# Designing a nanobody against a DUF4160 protein

The target is a DUF4160 domain-containing protein from Pseudomonadota.

Target sequence: MPKLYEYFGLIIMFYANEHEPVHVHGKIQDRESRAEIIVINGVVSEIRYTAVGGRAPLHLNEMHYFEEITRARADDIIAKWIDFFVLHKHITPERITRRLK

Starting nanobody, numbered sequentially along the chain: QVQLVESGGGSVQAGGSLRLSCAASGSSSPFGSMGWYRQAPGKQRELVAAISYIGLTVYADFVKGRFTISRDNAKNTVYLQMNSLKPEDTAVYYCKASRLINVERLRYDAYWGQGTQVTVSS

All structures and binding outcomes here come from computed predictions of the interface, not from measurements.

## Step 1

Under Ala50→Met/Tyr108→Leu, the interface is predicted to become far weaker. In the parent, Ala50 in CDR2 grazes target Val86 and Leu87, while Tyr108 in CDR3 hydrogen-bonds to the backbone of target Phe84 and rests against His88. The variant has no reliable pose, so its contacts cannot explain the loss. The starting design remains the parent.

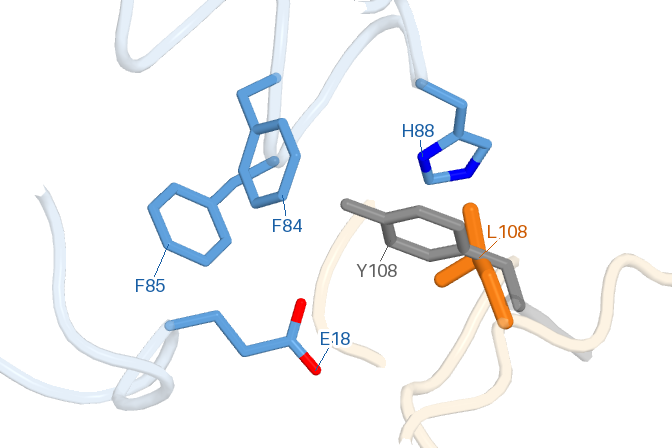
Tyr108→Leu laid onto the parent's pose near target Phe84 and His88, with the old side chain gray, the new one orange and target residues blue. In every panel, a dashed line is a polar contact in that particular model; some don't hold up in repeat predictions, and the text doesn't count them.

## Step 2

Following Ala50→Ser/Leu100→Asp, predicted affinity decreases sharply. The parent's Leu100, in CDR3, lies against target Ala16 and makes a backbone hydrogen bond to Glu18. An aspartate could be repelled by that glutamate, but again the pose is too uncertain to tell. Both mutations are dropped.

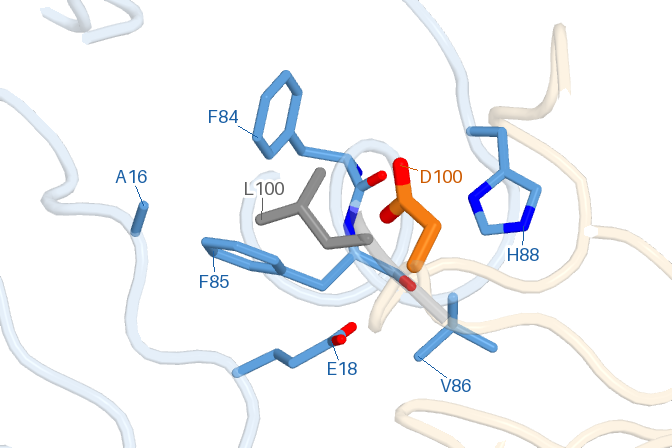
Leu100→Asp laid onto the parent's pose near target Ala16 and Glu18.

## Step 3

The expected effect of Val103→Ile/Tyr108→Phe on affinity is beneficial. Ile103 in CDR3 keeps valine's contacts with target Met1, Pro2, Ala16 and Phe84, and adds Tyr15. Phe108 gives up the hydrogen bond but lies against target Phe84, Phe85 and His88. Fuller nonpolar packing plausibly outweighs that lost bond and binder Leu106's lost contact with target His90. This variant becomes the parent.

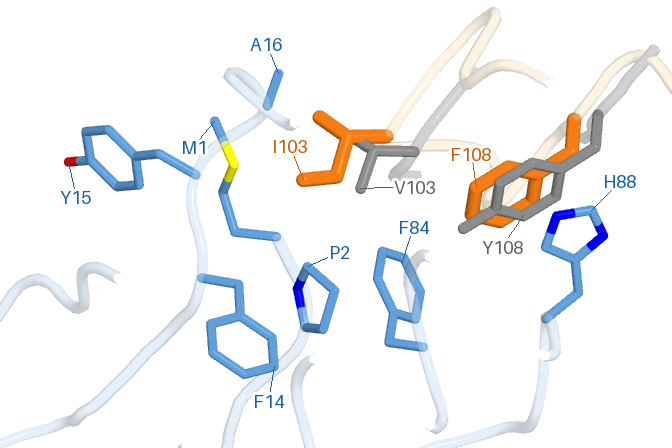
Val103→Ile/Tyr108→Phe with target Met1, Tyr15, Phe84 and His88.

## Step 4

Under Lys96→Glu/Ile103→Thr/Leu106→Tyr, the modelled interface becomes weaker. In CDR3, Thr103 and Tyr106 each gain a hydrogen bond to the backbone of target Met1, but Thr103 loses Pro2, Tyr15 and Phe84. Position 96 only brushes target His88 either way, and binder Val58 leaves target Leu87. The new bonds may not repay the lost hydrophobic packing. The parent stays.

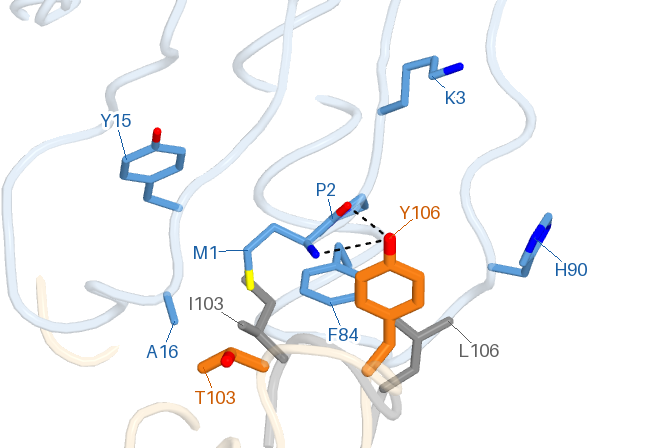
Ile103→Thr/Leu106→Tyr with target Met1, Pro2, Tyr15 and Phe84.

## Step 5

With Gly32→Tyr/Tyr53→Leu, predicted affinity falls far below the parent's. Tyr32 in CDR1 reaches target Glu18, Trp81 and Phe85, while Leu53 in CDR2 largely loses tyrosine's contact with His19. Binder Pro30 and Leu100 lose their backbone hydrogen bonds to target His19 and Glu18, and binder Ile54 leaves target Pro21. Bulk in place of glycine may displace this target loop. Neither mutation is kept.

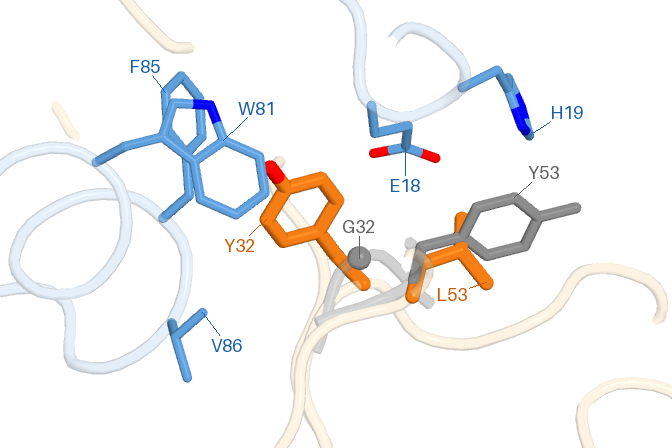
Gly32→Tyr/Tyr53→Leu with target Glu18, His19, Trp81 and Phe85.

## Step 6

The predicted effect of Leu106→Arg is beneficial. Leucine contacts only target Phe84. Arginine keeps that contact, extends along Lys89 and His90, and hydrogen-bonds to the backbone of His88. Binder Ile54 also gains target Val22. A long side chain ending in hydrogen-bond donors seems to suit this spot, where an aromatic ring adjoins a polar loop. Arg106 is carried forward.

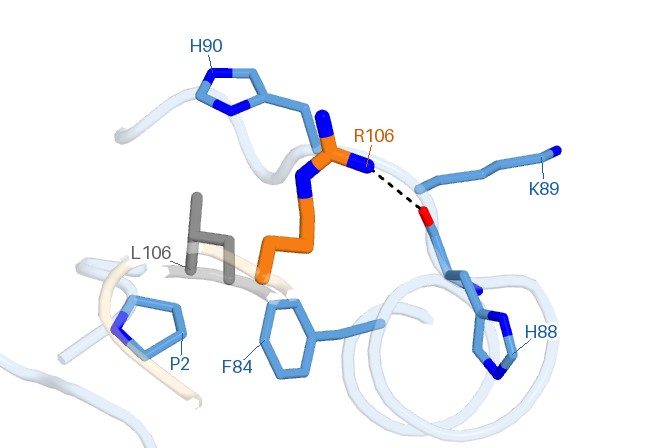
Leu106→Arg with target Phe84, His88, Lys89 and His90.

## Step 7

Under Ser33→Gly/Ser98→Tyr/Glu104→Phe, the interface is expected to become much weaker. Gly33 in CDR1 retains little of serine's contact with target Val86. In CDR3, Tyr98 trades a hydrogen bond to target His88 for packing along Val86, Leu87 and His88, and Phe104 touches Met1 without glutamate's bond to its backbone. The backbone bonds from binder Pro30 and Leu100 also disappear. Added bulk appears a poor substitute for these polar contacts, and the parent stays.

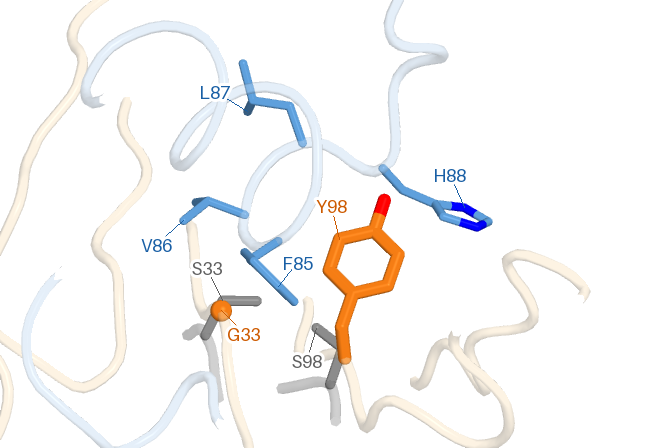
Ser98→Tyr/Ser33→Gly with target Val86, Leu87 and His88.

## Step 8

Following Ser33→Thr/Tyr53→His/Ile103→Trp, computed affinity decreases steeply. Thr33 adds a hydrogen bond to the backbone of target Phe85, and His53 still meets target His19. Trp103, despite its size, loses target Tyr15 and Phe84, which suggests a poor fit. Binder Pro30 and Glu104 lose their hydrogen bonds, and binder Ile54 leaves target Val22. All three mutations are discarded.

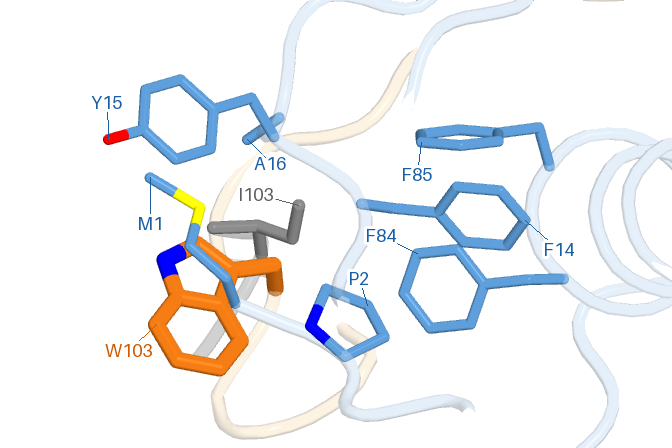
Ile103→Trp with target Met1, Pro2, Tyr15, Ala16 and Phe84.

## Step 9

The expected effect of Val58→Leu/Phe108→Trp is detrimental. Leu58 in CDR2 meets the same target residues as valine, Ile82 and Leu87. Trp108 keeps target Phe84 and His88 but loses Phe85, perhaps because the larger ring sits less snugly. Binder Phe31 and Arg106 gain hydrogen bonds to target His19 and His90, apparently without compensating. The parent is unchanged.

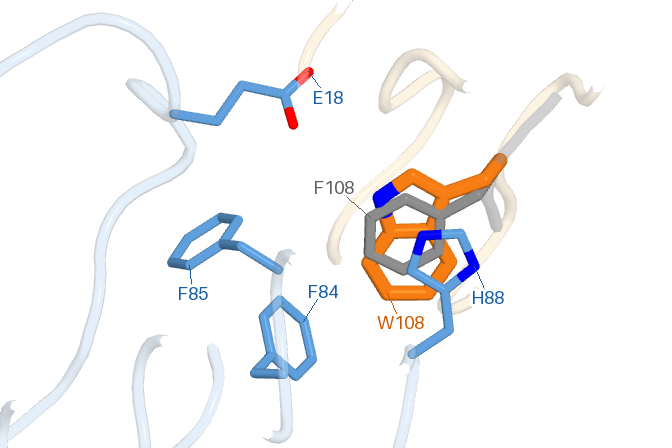
Phe108→Trp with target Phe84, Phe85 and His88.

## Step 10

Under Leu100→Gln/Phe108→Tyr, the predicted interface becomes weaker. Gln100 keeps the backbone bond to target Glu18 but loses Ala16. Tyr108 contacts only target His88, without the hydrogen bond it makes in the starting design. Smaller contacts shift both ways elsewhere. Both mutations add polarity where the parent packs nonpolar groups, a likely cost, and neither is kept.

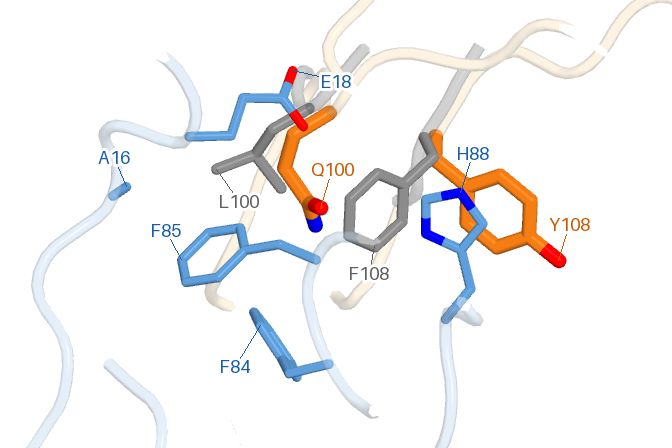
Leu100→Gln/Phe108→Tyr with target Ala16, Glu18, Phe84, Phe85 and His88.

## Step 11

With Tyr53→Ser/Phe108→Leu, modelled affinity decreases relative to the parent. Ser53 replaces ring packing against target His19 with a hydrogen bond. Leu108 holds target His88 but loses Phe84 and Phe85, so hydrophobicity alone seems insufficient here. Among other shifts, binder Pro30 loses its backbone bond and binder Leu100 leaves target Ala16. The parent stays.

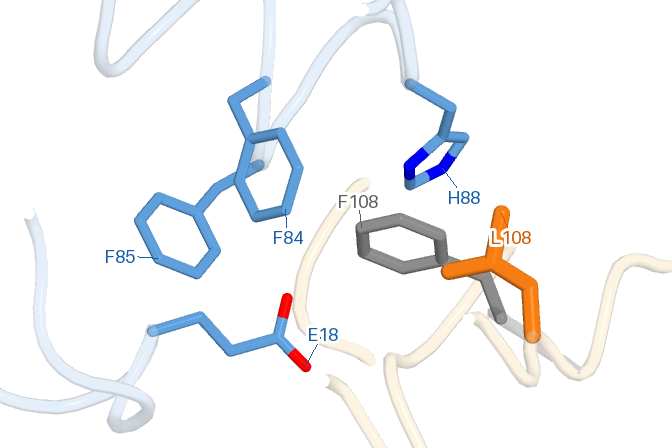
Phe108→Leu with target Phe84, Phe85 and His88.

## Step 12

The computed effect of Val58→Thr/Arg106→His/Arg107→Tyr on affinity is beneficial. Thr58, shaped like valine, keeps target Ile82 and Leu87. His106 preserves arginine's contacts and hydrogen bond, and adds packing against target His88. Position 107 in CDR3 has no stable target contact before or after. The extra packing may help, as may removing two positive charges near target Lys89, but no mutation is isolated. All three enter the parent.

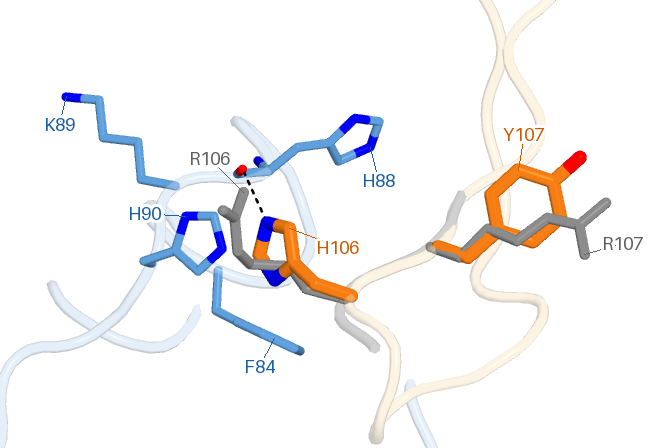
Arg106→His/Arg107→Tyr with target Phe84, His88, Lys89 and His90.

## Step 13

Under Glu104→Asp/His106→Gly, the interface is predicted to weaken. Asp104 preserves the hydrogen bond to the backbone of target Met1. Gly106 only skims target Phe84, losing the hydrogen bond and all packing along His88, Lys89 and His90. The missing side chain is the likelier cause. Both mutations are dropped.

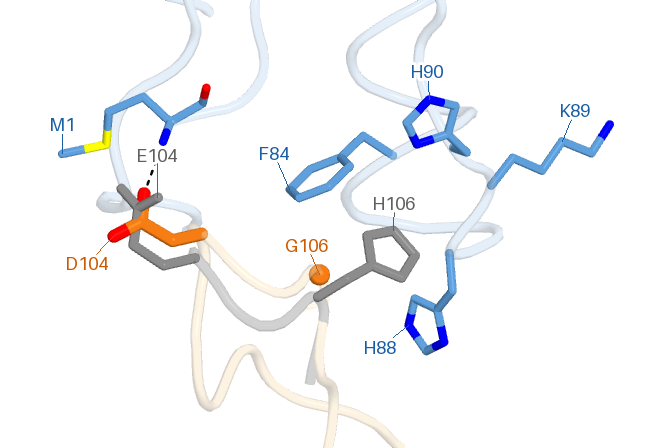
His106→Gly/Glu104→Asp with target Met1, Phe84, His88, Lys89 and His90.

## Step 14

Following Phe31→His/Gly32→Thr/Glu104→Phe, expected affinity decreases greatly. In CDR1, His31 loses a faint contact with target His19, while Thr32 presses against Glu18. Phe104 again forfeits the bond to target Met1. Binder His106 gains hydrogen bonds, but binder Pro30 loses its own, as in step 5, suggesting that a side chain at 32 unsettles CDR1. The parent stays.

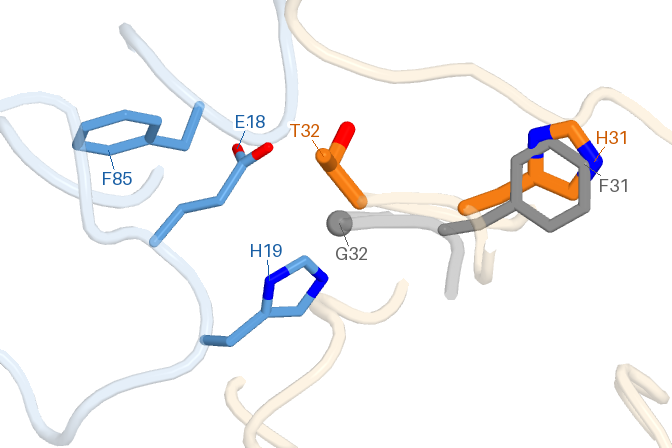
Gly32→Thr/Phe31→His with target Glu18, His19 and Phe85.

## Step 15

The predicted effect of Pro30→Glu/Ser33→Thr/His106→Asp is strongly detrimental. Glu30 in CDR1 still touches target His19 but lacks proline's backbone bond to it. Thr33 again bonds to the backbone of target Phe85. Asp106 retains only target Phe84, perhaps because it is short and cannot donate a hydrogen bond to the His88 backbone. None is kept.

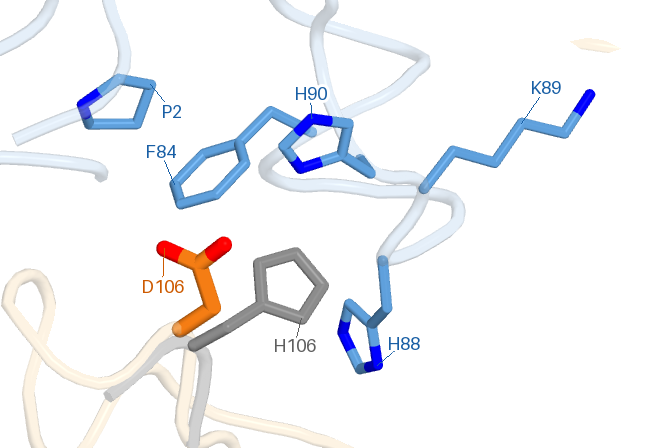
His106→Asp with target Phe84, His88, Lys89 and His90.

## Step 16

Under Lys96→His, the modelled interface becomes neither clearly stronger nor weaker. Both side chains make only glancing contact with target His88, so this position probably contributes little directly. The parent keeps Lys96.

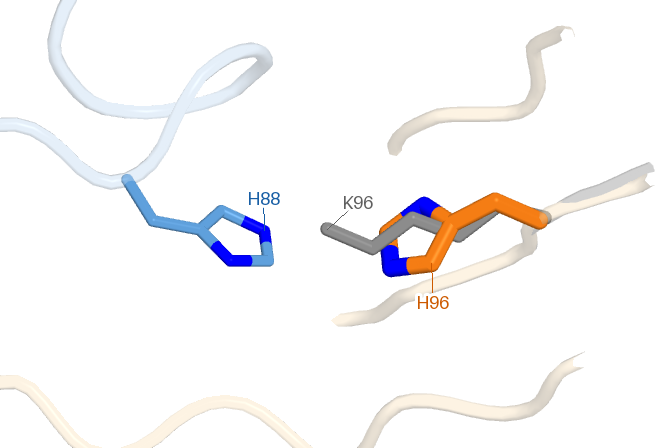
Lys96→His with target His88.

## Step 17

Following Tyr53→Phe, predicted affinity is roughly maintained. Both rings lie against target His19, suggesting that the hydroxyl is dispensable. The parent keeps Tyr53.

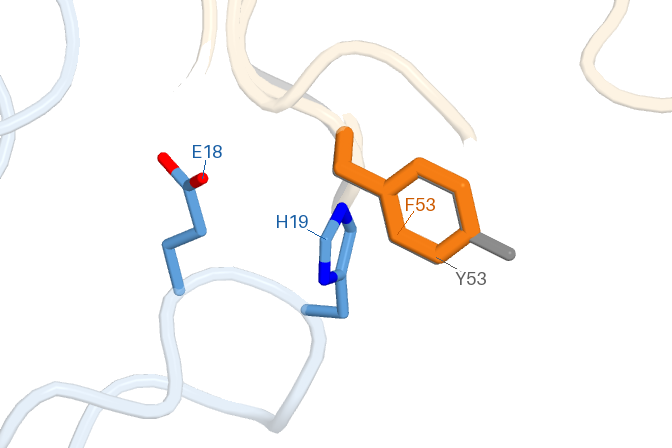
Tyr53→Phe with target Glu18 and His19.

## Step 18

The expected effect of Ile54→Leu/Ile103→Phe is detrimental. Leu54 in CDR2 keeps target Pro21 but swaps Val22 for Glu20, and binder Leu56 loses target Trp81. Phe103 keeps all of isoleucine's partners and adds target Phe14 and Phe85. With gains at one site and losses at another, the contacts do not settle the cause. The parent stays.

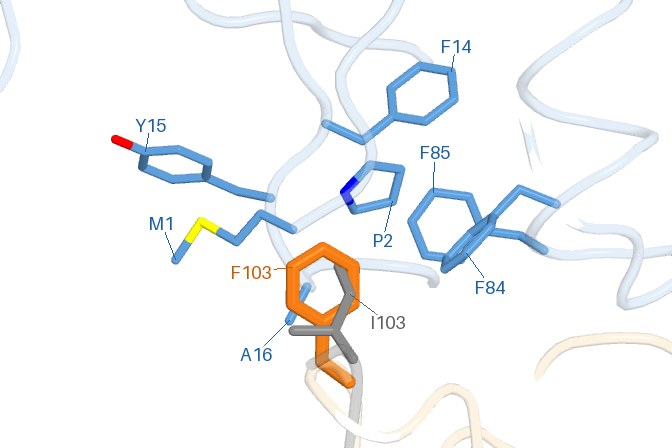
Ile103→Phe with target Phe14, Tyr15, Ala16, Phe84 and Phe85.

## The resulting design

The best design is the one from step 12, which differs from the start by Val58→Thr/Val103→Ile/Leu106→His/Arg107→Tyr/Tyr108→Phe. Its interface is confidently modelled and predicted to be far stronger than the starting one.

Final sequence: QVQLVESGGGSVQAGGSLRLSCAASGSSSPFGSMGWYRQAPGKQRELVAAISYIGLTTYADFVKGRFTISRDNAKNTVYLQMNSLKPEDTAVYYCKASRLINIERHYFDAYWGQGTQVTVSS

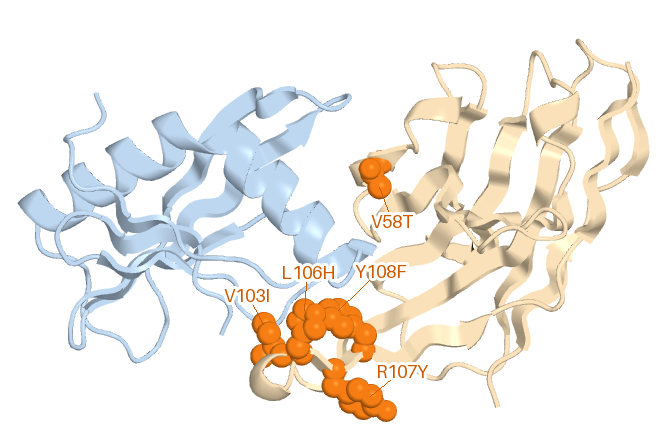
The final complex, with the target pale blue, the binder pale orange and side chains that differ from the start as orange spheres.

## What this target wants from a binder

The predictions favor close-fitting nonpolar side chains from CDR3 around target Phe84. Binder Ile103 spans that residue and the target's N-terminal region, Phe108 covers target Phe84, Phe85 and His88, and Leu100 meets target Ala16. At binder position 106, they favor histidine or arginine, which follow the target's His88–His90 loop and hydrogen-bond to its backbone.

In CDR2, the favored design presents an aromatic ring at 53, tyrosine or phenylalanine, to target His19, and Ile54 to target Pro21 and Val22. Binder Leu56 and a small branched residue at 58 cover the hydrophobic surface around target Ile82.

The predictions also favor keeping binder Gly32 and Ser33, along with the hydrogen bonds from binder Pro30, Ser98, Leu100 and Glu104 to target His19, His88, Glu18 and Met1, respectively.

They disfavor designs with polar residues at binder position 100, threonine or large rings at 103, glycine, aspartate or tyrosine at 106, or a replacement for Phe108. Most of these mutations are tested in combination, so their individual costs are inferred. Extra contacts tend not to improve predicted binding when existing packing or backbone hydrogen bonds are lost along the way.